The target was the carrier domain of the nonribosomal peptide synthetase ungA' from Aspergillus campestris.

Target sequence: LPRTEVEMQLQQLWAEVLNIDPQQIGAHDSFFSLGGDSISAMQLSAKSRSAGLRVTVPDIFKLATIAGLAPSAASQA

Starting minibinder sequence: SDAERERRAEELLRRLAAAAGVPLERLRQAYREAREVQEGHPDLVRDTFRDDPEFFSPVDGVIVLAAMGEFEAALRRVEALE

Predicted complex (target, then binder):
Amino acid sequence: LPRTEVEMQLQQLWAEVLNIDPQQIGAHDSFFSLGGDSISAMQLSAKSRSAGLRVTVPDIFKLATIAGLAPSAASQA
Amino acid sequence: SDAERERRAEELLRRLAAAAGVPLERLRQAYREAREVQEGHPDLVRDTFRDDPEFFSPVDGVIVLAAMGEFEAALRRVEALE
């Protein structure tokens, strides 16, 4: 499973949702520390679904980071 | 009835801003964001709220309900904050 590719996809989606430079997003940065909230988590889940990645709102709140989310996002193509 | 929906939402957001002490323009932006998700993914918004309604902050819960068109429920939540 190419976790690096999925992590890069998540980085781009996060940048779009949070309206920040993707280069500012580390794999271990919390979505919520970067300014995410429950509404942007829904936006992230919606955009991820459209990109073919499995990212659910409960997972975002529980796992919080790209590194945490990438394994489950990749396992559901 | 899009105009009616937006009028009801604006009235609700003004009351929410007063009750919660949050700038109205921040609530307007949050509402626009929630509406975008609702229009594209209504099942996601409904399911997220149904499965864990307490996961949203009181303010965000009102905004999401309003975005879903659930204005009576949203109003009851604003009244609880007042």

All structures and outcomes below were computed predictions, and none was confirmed by experiment.

The first variant put lysine in place of Ala30, a residue in the binder's second helix that only grazed the target's Ile39. Its predicted association with the target was strongly favored over that of the starting design. Lys30 formed a salt bridge with target Asp37 and lay against Ile39, while binder Glu33 and Phe55 gained contacts with target Gln43 and Pro58, respectively. Lysine probably suited this spot because its hydrocarbon stem could cover a nonpolar side chain while its charged tip reached the nearby acid. This variant became the running best.

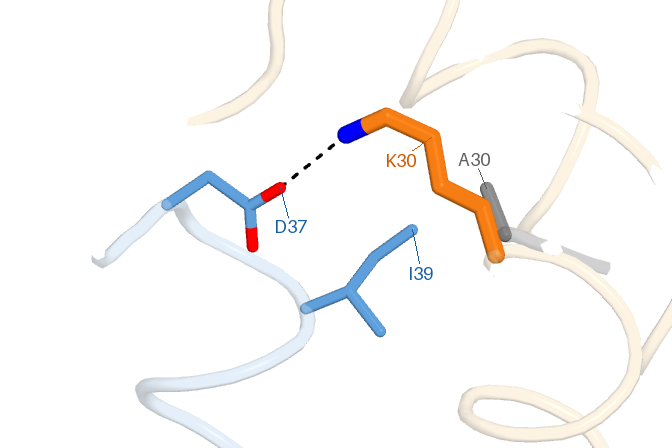
Lysine (orange) in place of Ala30 (gray), with target Asp37 and Ile39 in blue. Here and below, any dashes link polar atoms that lie close in one sampled model; the description keeps to bonds found in a majority of the models.

Next came asparagine in place of Asp60, in the fourth helix. The aspartate had hydrogen bonded to target Ser38 and rested against Ile39, but it also sat near the like charge of target Asp37. The predicted verdict was an improved binder. Asn60 kept the Ser38 and Ile39 contacts and added a hydrogen bond to Asp37, and binder His41 gained one to target Arg49. A neutral amide of similar size apparently turned a repulsion into an attraction. The mutation was carried forward.

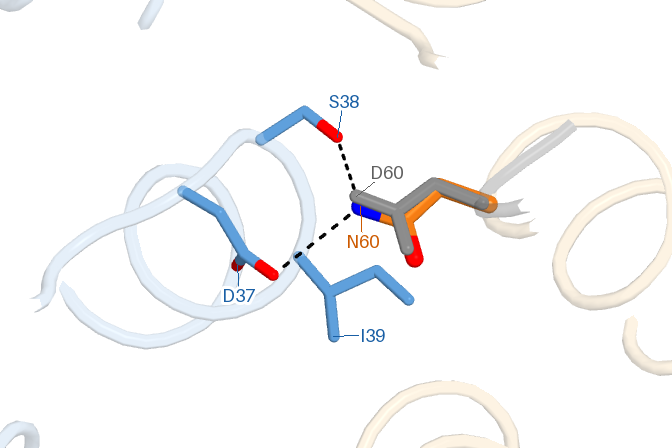
Asparagine in place of Asp60, with target Asp37, Ser38 and Ile39.

Valine in place of Glu33 changed a second-helix residue that leaned on target Gln43. After this mutation, the binder showed a loss in predicted affinity relative to the running best. Val33 touched target Ile39 as well as Gln43, but binder Leu44 lost contact with target Met42 and Arg49. The local gain may have been outweighed by poorer packing elsewhere, and the variant was set aside.

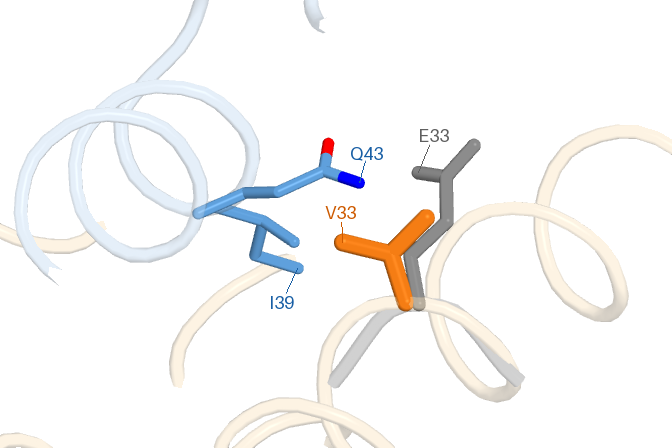
Valine in place of Glu33, with target Ile39 and Gln43.

Another variant had valine in place of Phe56, a loop residue whose ring lay against target Ser38 and Met42. This binder was predicted to underperform the running best in binding the target. Val56 no longer reached Met42 and scarcely met Ser38. Hydrophobic character alone seemed insufficient when the side chain was too short to span the gap, so Phe56 stayed.

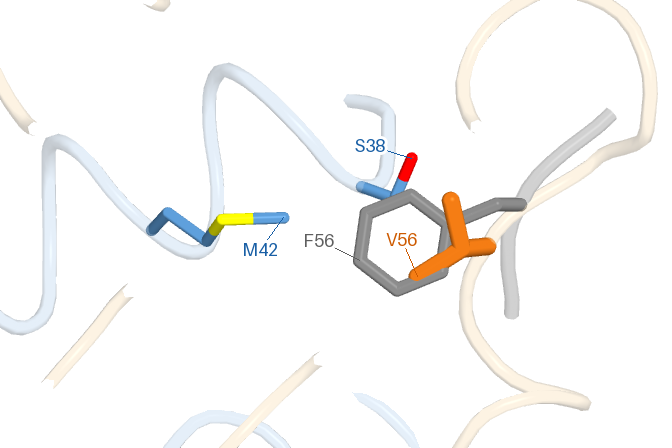
Valine in place of Phe56, with target Ser38 and Met42.

In the third helix, phenylalanine was tried in place of Leu44, which nestled among target Met42, Ser45, Ala46 and Arg49. When the binder carried this mutation, its computed affinity fell sharply. The complex could not be modelled reliably, leaving the new contacts unknown. One plausible explanation was that the large, rigid ring did not fit where leucine had met the target helix. Leucine was retained.

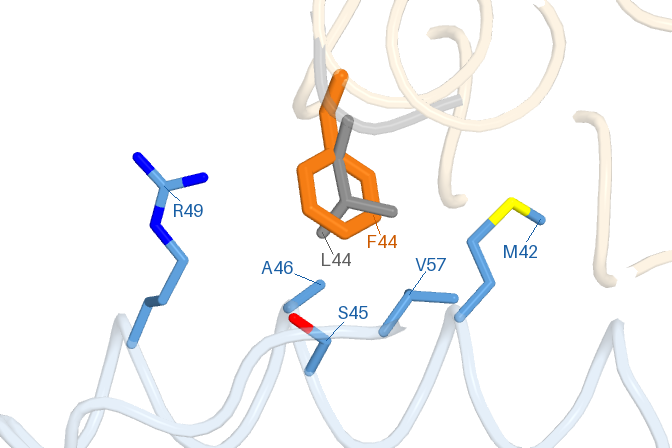
Phenylalanine in place of Leu44, with target Met42, Ser45, Ala46, Arg49 and Val57.

Glutamine in place of His41 altered a loop residue that touched target Ala46 and Arg49 and hydrogen bonded to the latter. For this binder, the predicted association was on par with the running best. Gln41 preserved the bond to Arg49 and the packing against Ala46, and it also bonded to the Ala46 backbone. The amide seemed able to stand in for histidine's polar ring without a net advantage, and His41 remained.

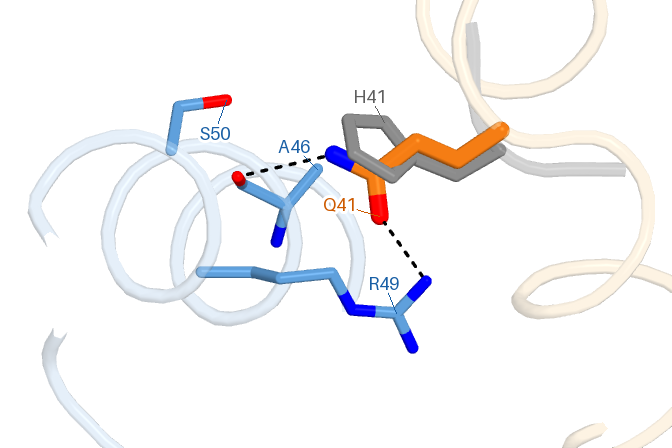
Glutamine in place of His41, with target Ala46, Arg49 and Ser50.

The next variant had aspartate in place of Ala34, a second-helix residue in faint contact with target Ile39. The computed verdict was a severely impaired binder. No trustworthy bound arrangement emerged, so contacts could not explain the result. A carboxylate beside a hydrophobic surface may have had to shed water without finding a compensating partner. The mutation was dropped.

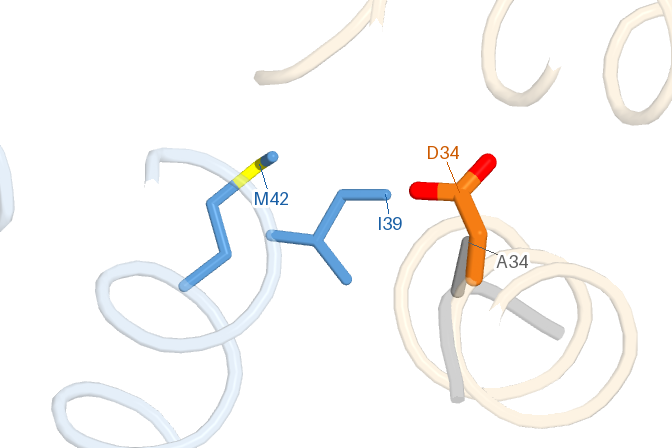
Aspartate in place of Ala34, with target Ile39 and Met42.

Three mutations then came together: serine in place of His41, proline in place of Leu44 and glutamate in place of Asp52. On the target, the histidine had engaged Ala46 and Arg49, the leucine had covered the helix face from Met42 to Arg49, and the aspartate, in a loop, had brushed Pro58. After these mutations, the binder showed a large loss in predicted affinity relative to the running best. Its placement on the target was too uncertain to read contacts from. Proline was a reasonable suspect, since it restricts the backbone and lacks the amide hydrogen used in helical bonding, but its effect was not isolated. None of the three was kept.

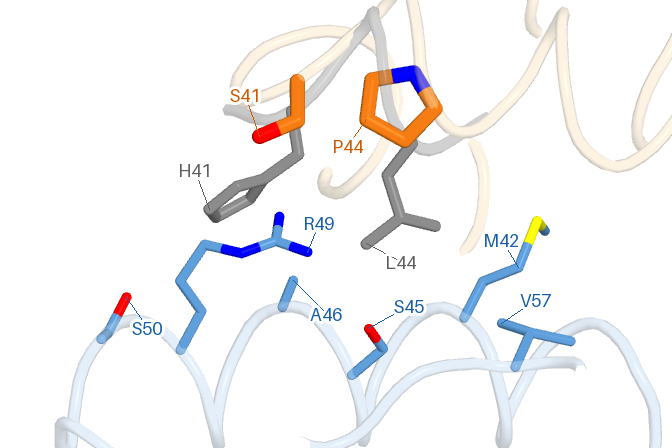
Proline in place of Leu44 and serine in place of His41, with target Met42, Ser45, Ala46, Arg49, Ser50 and Val57.

Another combination put valine in place of Glu33, phenylalanine in place of Asp52 and leucine in place of Phe55. Glu33 had touched target Gln43, Asp52 had skimmed target Pro58, and the loop residue Phe55 had lain against target Val57, Pro58 and Phe61. This binder was predicted to outperform the running best in binding the target. Val33 met target Ile39 and Gln43, Phe52 settled on Pro58, and Leu55 kept only Phe61, while binder Val64 lost its packing against Ile39. Aromatic rings often stack well on proline, so the loop may have covered this nonpolar patch more effectively. Because Val33 alone had been unfavorable, the loop mutations probably supplied the benefit or changed how the valine fitted, though neither could be credited individually. All three entered the running best.

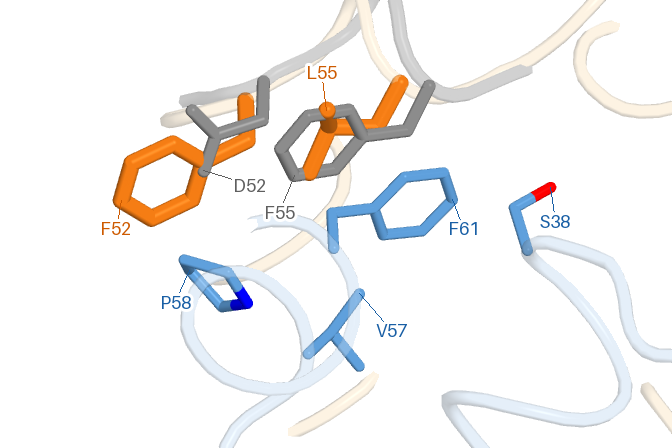
Leucine in place of Phe55 and phenylalanine in place of Asp52, with target Ser38, Val57, Pro58 and Phe61.

Valine then went in place of Leu55, which had touched only target Phe61. With this mutation, the binder's expected affinity held steady. Val55 still reached Phe61, and it both packed against target Ser38 and made a backbone hydrogen bond to it. Binder Val64 also regained target Ile39. The added contacts brought no clear benefit, suggesting that either aliphatic side chain served here, and Leu55 stayed.

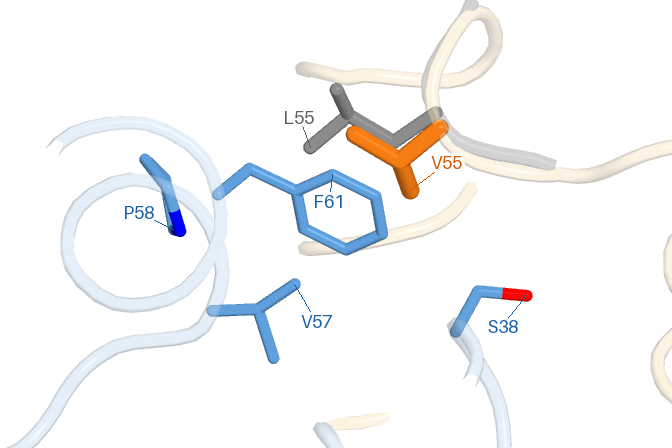
Valine in place of Leu55, with target Ser38, Val57, Pro58 and Phe61.

The following variant combined alanine in place of Lys30, aspartate in place of Phe52 and methionine in place of Phe56. The lysine had paired with target Asp37 and covered Ile39, Phe52 had rested on target Pro58, and Phe56 had met target Ser38 and Met42. The modelled association was disfavored relative to the running best. Ala30 and Asp52 made only glancing contact with Ile39 and Pro58, respectively, and Met56 held Met42 but not Ser38. New packing of binder Thr48 on target Met42 and binder Val64 on target Ile39 apparently could not make up for the missing salt bridge and rings. The cost could not be divided among the mutations, and all were discarded.

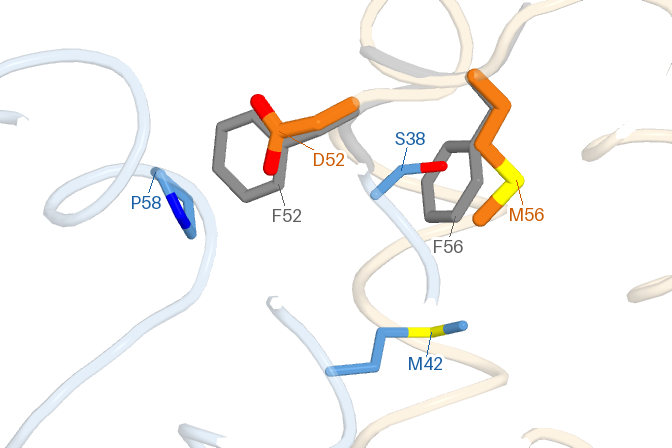
Methionine in place of Phe56 and aspartate in place of Phe52, with target Ser38, Met42 and Pro58.

Asparagine in place of His41 revisited the loop residue that lay against target Ala46 and Arg49 and bonded to the arginine. The predicted verdict was an equivalent binder. Asn41 gave up the packing but kept the hydrogen bond. Together with the glutamine variant, this suggested that a polar partner for Arg49 was enough, whatever its exact shape. The running best was unchanged.

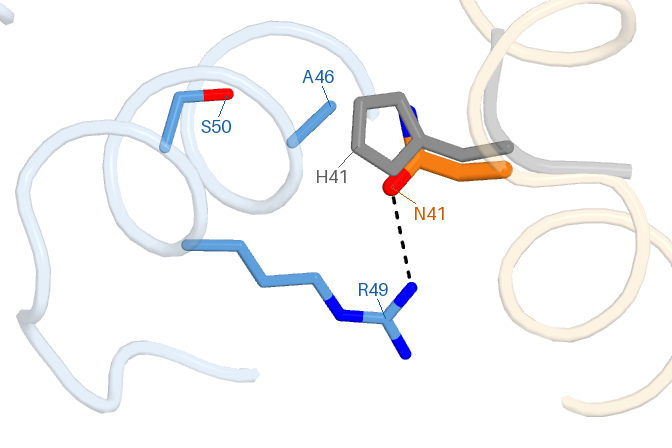
Asparagine in place of His41, with target Ala46, Arg49 and Ser50.

Phenylalanine in place of Glu36 was then joined by valine in place of Leu44 and aspartate in place of Asn60. Glu36, in the second helix, had hardly reached target Gln43. Leu44 had contacted target Met42, Ser45, Ala46 and Arg49, and Asn60 had bonded to target Asp37 and Ser38 while touching Ile39. After these mutations, the binder showed a loss in computed affinity relative to the running best. Phe36 found no lasting contact, Val44 reached only Met42, and Asp60 again put negative charge beside Asp37. Binder His41 also switched its hydrogen bond from target Arg49 to Ser50. The earlier comparison at position 60 made repulsion a likely contributor, although the other mutations may have shared in the loss. The variant was not adopted.

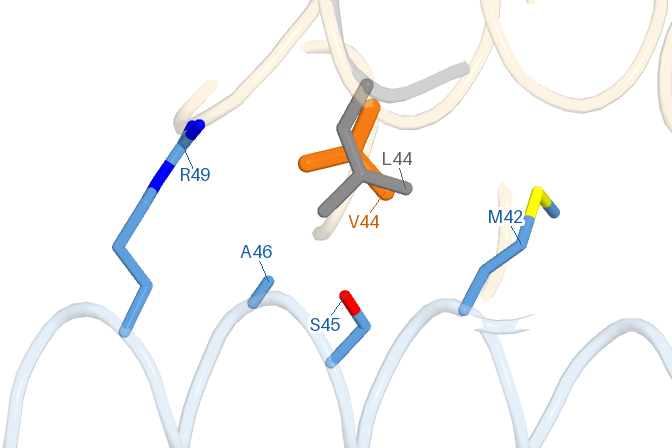
Valine in place of Leu44, with target Met42, Ser45, Ala46 and Arg49.

Another variant carried tyrosine in place of Phe56, tyrosine in place of Asn60 and glycine in place of Val64. On the target, the phenylalanine had covered Ser38 and Met42, the asparagine had engaged Asp37, Ser38 and Ile39, and the valine, in the fourth helix, had lightly touched Ile39 and Met42. This binder was predicted to underperform the running best by a wide margin. Tyr56 kept Met42, and Tyr60 bonded to Asp37 and lay against it and Ile39, but neither retained Ser38. Gly64 made no consistent contact, binder Ile63 lost target Ile39, and binder Val37 gained target Ala46. Larger side chains may have disturbed the fit around Ser38, and glycine may have loosened the helix, but these effects were not separated. The running best stood.

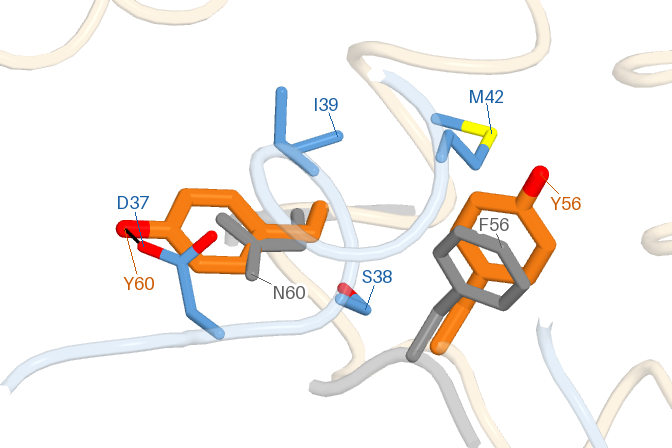
Tyrosines in place of Asn60 and Phe56, with target Asp37, Ser38, Ile39 and Met42.

Histidine in place of Leu44 returned to the side chain lying among target Met42, Ser45, Ala46 and Arg49. When the binder carried this mutation, its predicted affinity held about level. His44 packed only against Met42 but hydrogen bonded to that residue's backbone. Binder Thr48 and Val64 picked up target Met42 and Ile39, respectively, while binder Asp43 lost its salt bridge to target Arg49. The gains plausibly balanced the losses, and histidine's smaller, polar ring may have fitted where phenylalanine's could not. Leu44 was kept.

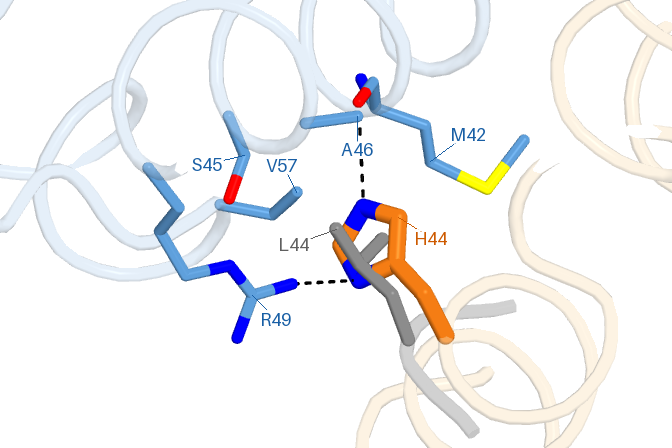
Histidine in place of Leu44, with target Met42, Ser45, Ala46, Arg49 and Val57.

Methionine in place of Lys30 came with lysine in place of Leu55 and alanine in place of Phe56. Lys30 had engaged target Asp37 and Ile39, Leu55 had touched target Phe61, and Phe56 had lain over target Ser38 and Met42. The predicted association was strongly disfavored relative to the running best. Met30 retained Ile39 without the salt bridge, Lys55 still met Phe61, and Ala56 merely grazed Ser38. Binder Thr48, Phe52 and Val64 gained contacts with target Met42, Phe61 and Ile39, respectively. Losing the charge at position 30 and the ring at position 56 probably outweighed these additions, in keeping with the earlier single mutations, though a cost from Lys55 could not be excluded. These mutations were left behind.

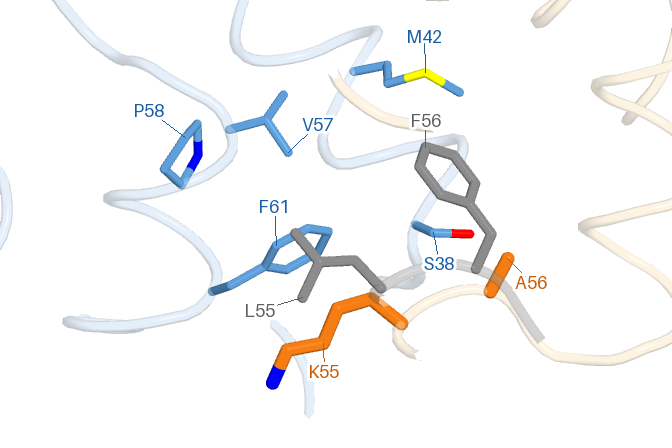
Lysine in place of Leu55 and alanine in place of Phe56, with target Ser38, Met42, Val57, Pro58 and Phe61.

The best design overall differed from the start by Lys30, Val33, Phe52, Leu55 and Asn60. It was predicted to bind far better than the starting design, and its interface was modelled with confidence.

Final sequence: SDAERERRAEELLRRLAAAAGVPLERLRQKYRVAREVQEGHPDLVRDTFRDFPELFSPVNGVIVLAAMGEFEAALRRVEALE

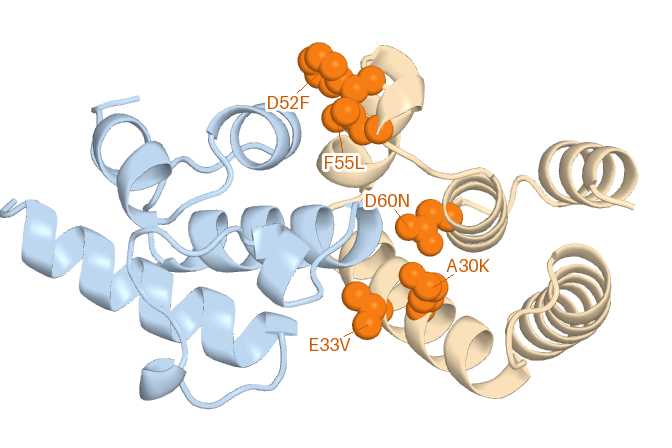
The whole final complex, with the target in pale blue, the binder in pale orange and the side chains that differ from the start as orange spheres.

The predictions favored a binder that covered the target's nonpolar surface and complemented the polar groups around it. Near target Asp37, they preferred a long, positive side chain at binder position 30 and a neutral amide at 60 that also bonded to target Ser38. Target Met42 was surrounded by binder Val37, Leu44, Val45 and Phe56, with phenylalanine the best residue tried at 56 and either leucine or histidine serving at 44. Target Ile39 drew packing from binder positions 30, 33, 60 and 63, although valine at 33 was favored only alongside the loop mutations. Binder Thr48, an aromatic ring at 52 and leucine or valine at 55 covered target Val57, Pro58 and Phe61. At binder position 41, histidine, glutamine and asparagine served about equally as hydrogen bond partners for target Arg49.

The predictions argued against an acid at binder position 34 or 60, phenylalanine at 44, and a short side chain at 30 or 56. Proline at 44, tyrosine at 56 or 60 and glycine at 64 also warranted caution, though each was disfavored only as part of a combination.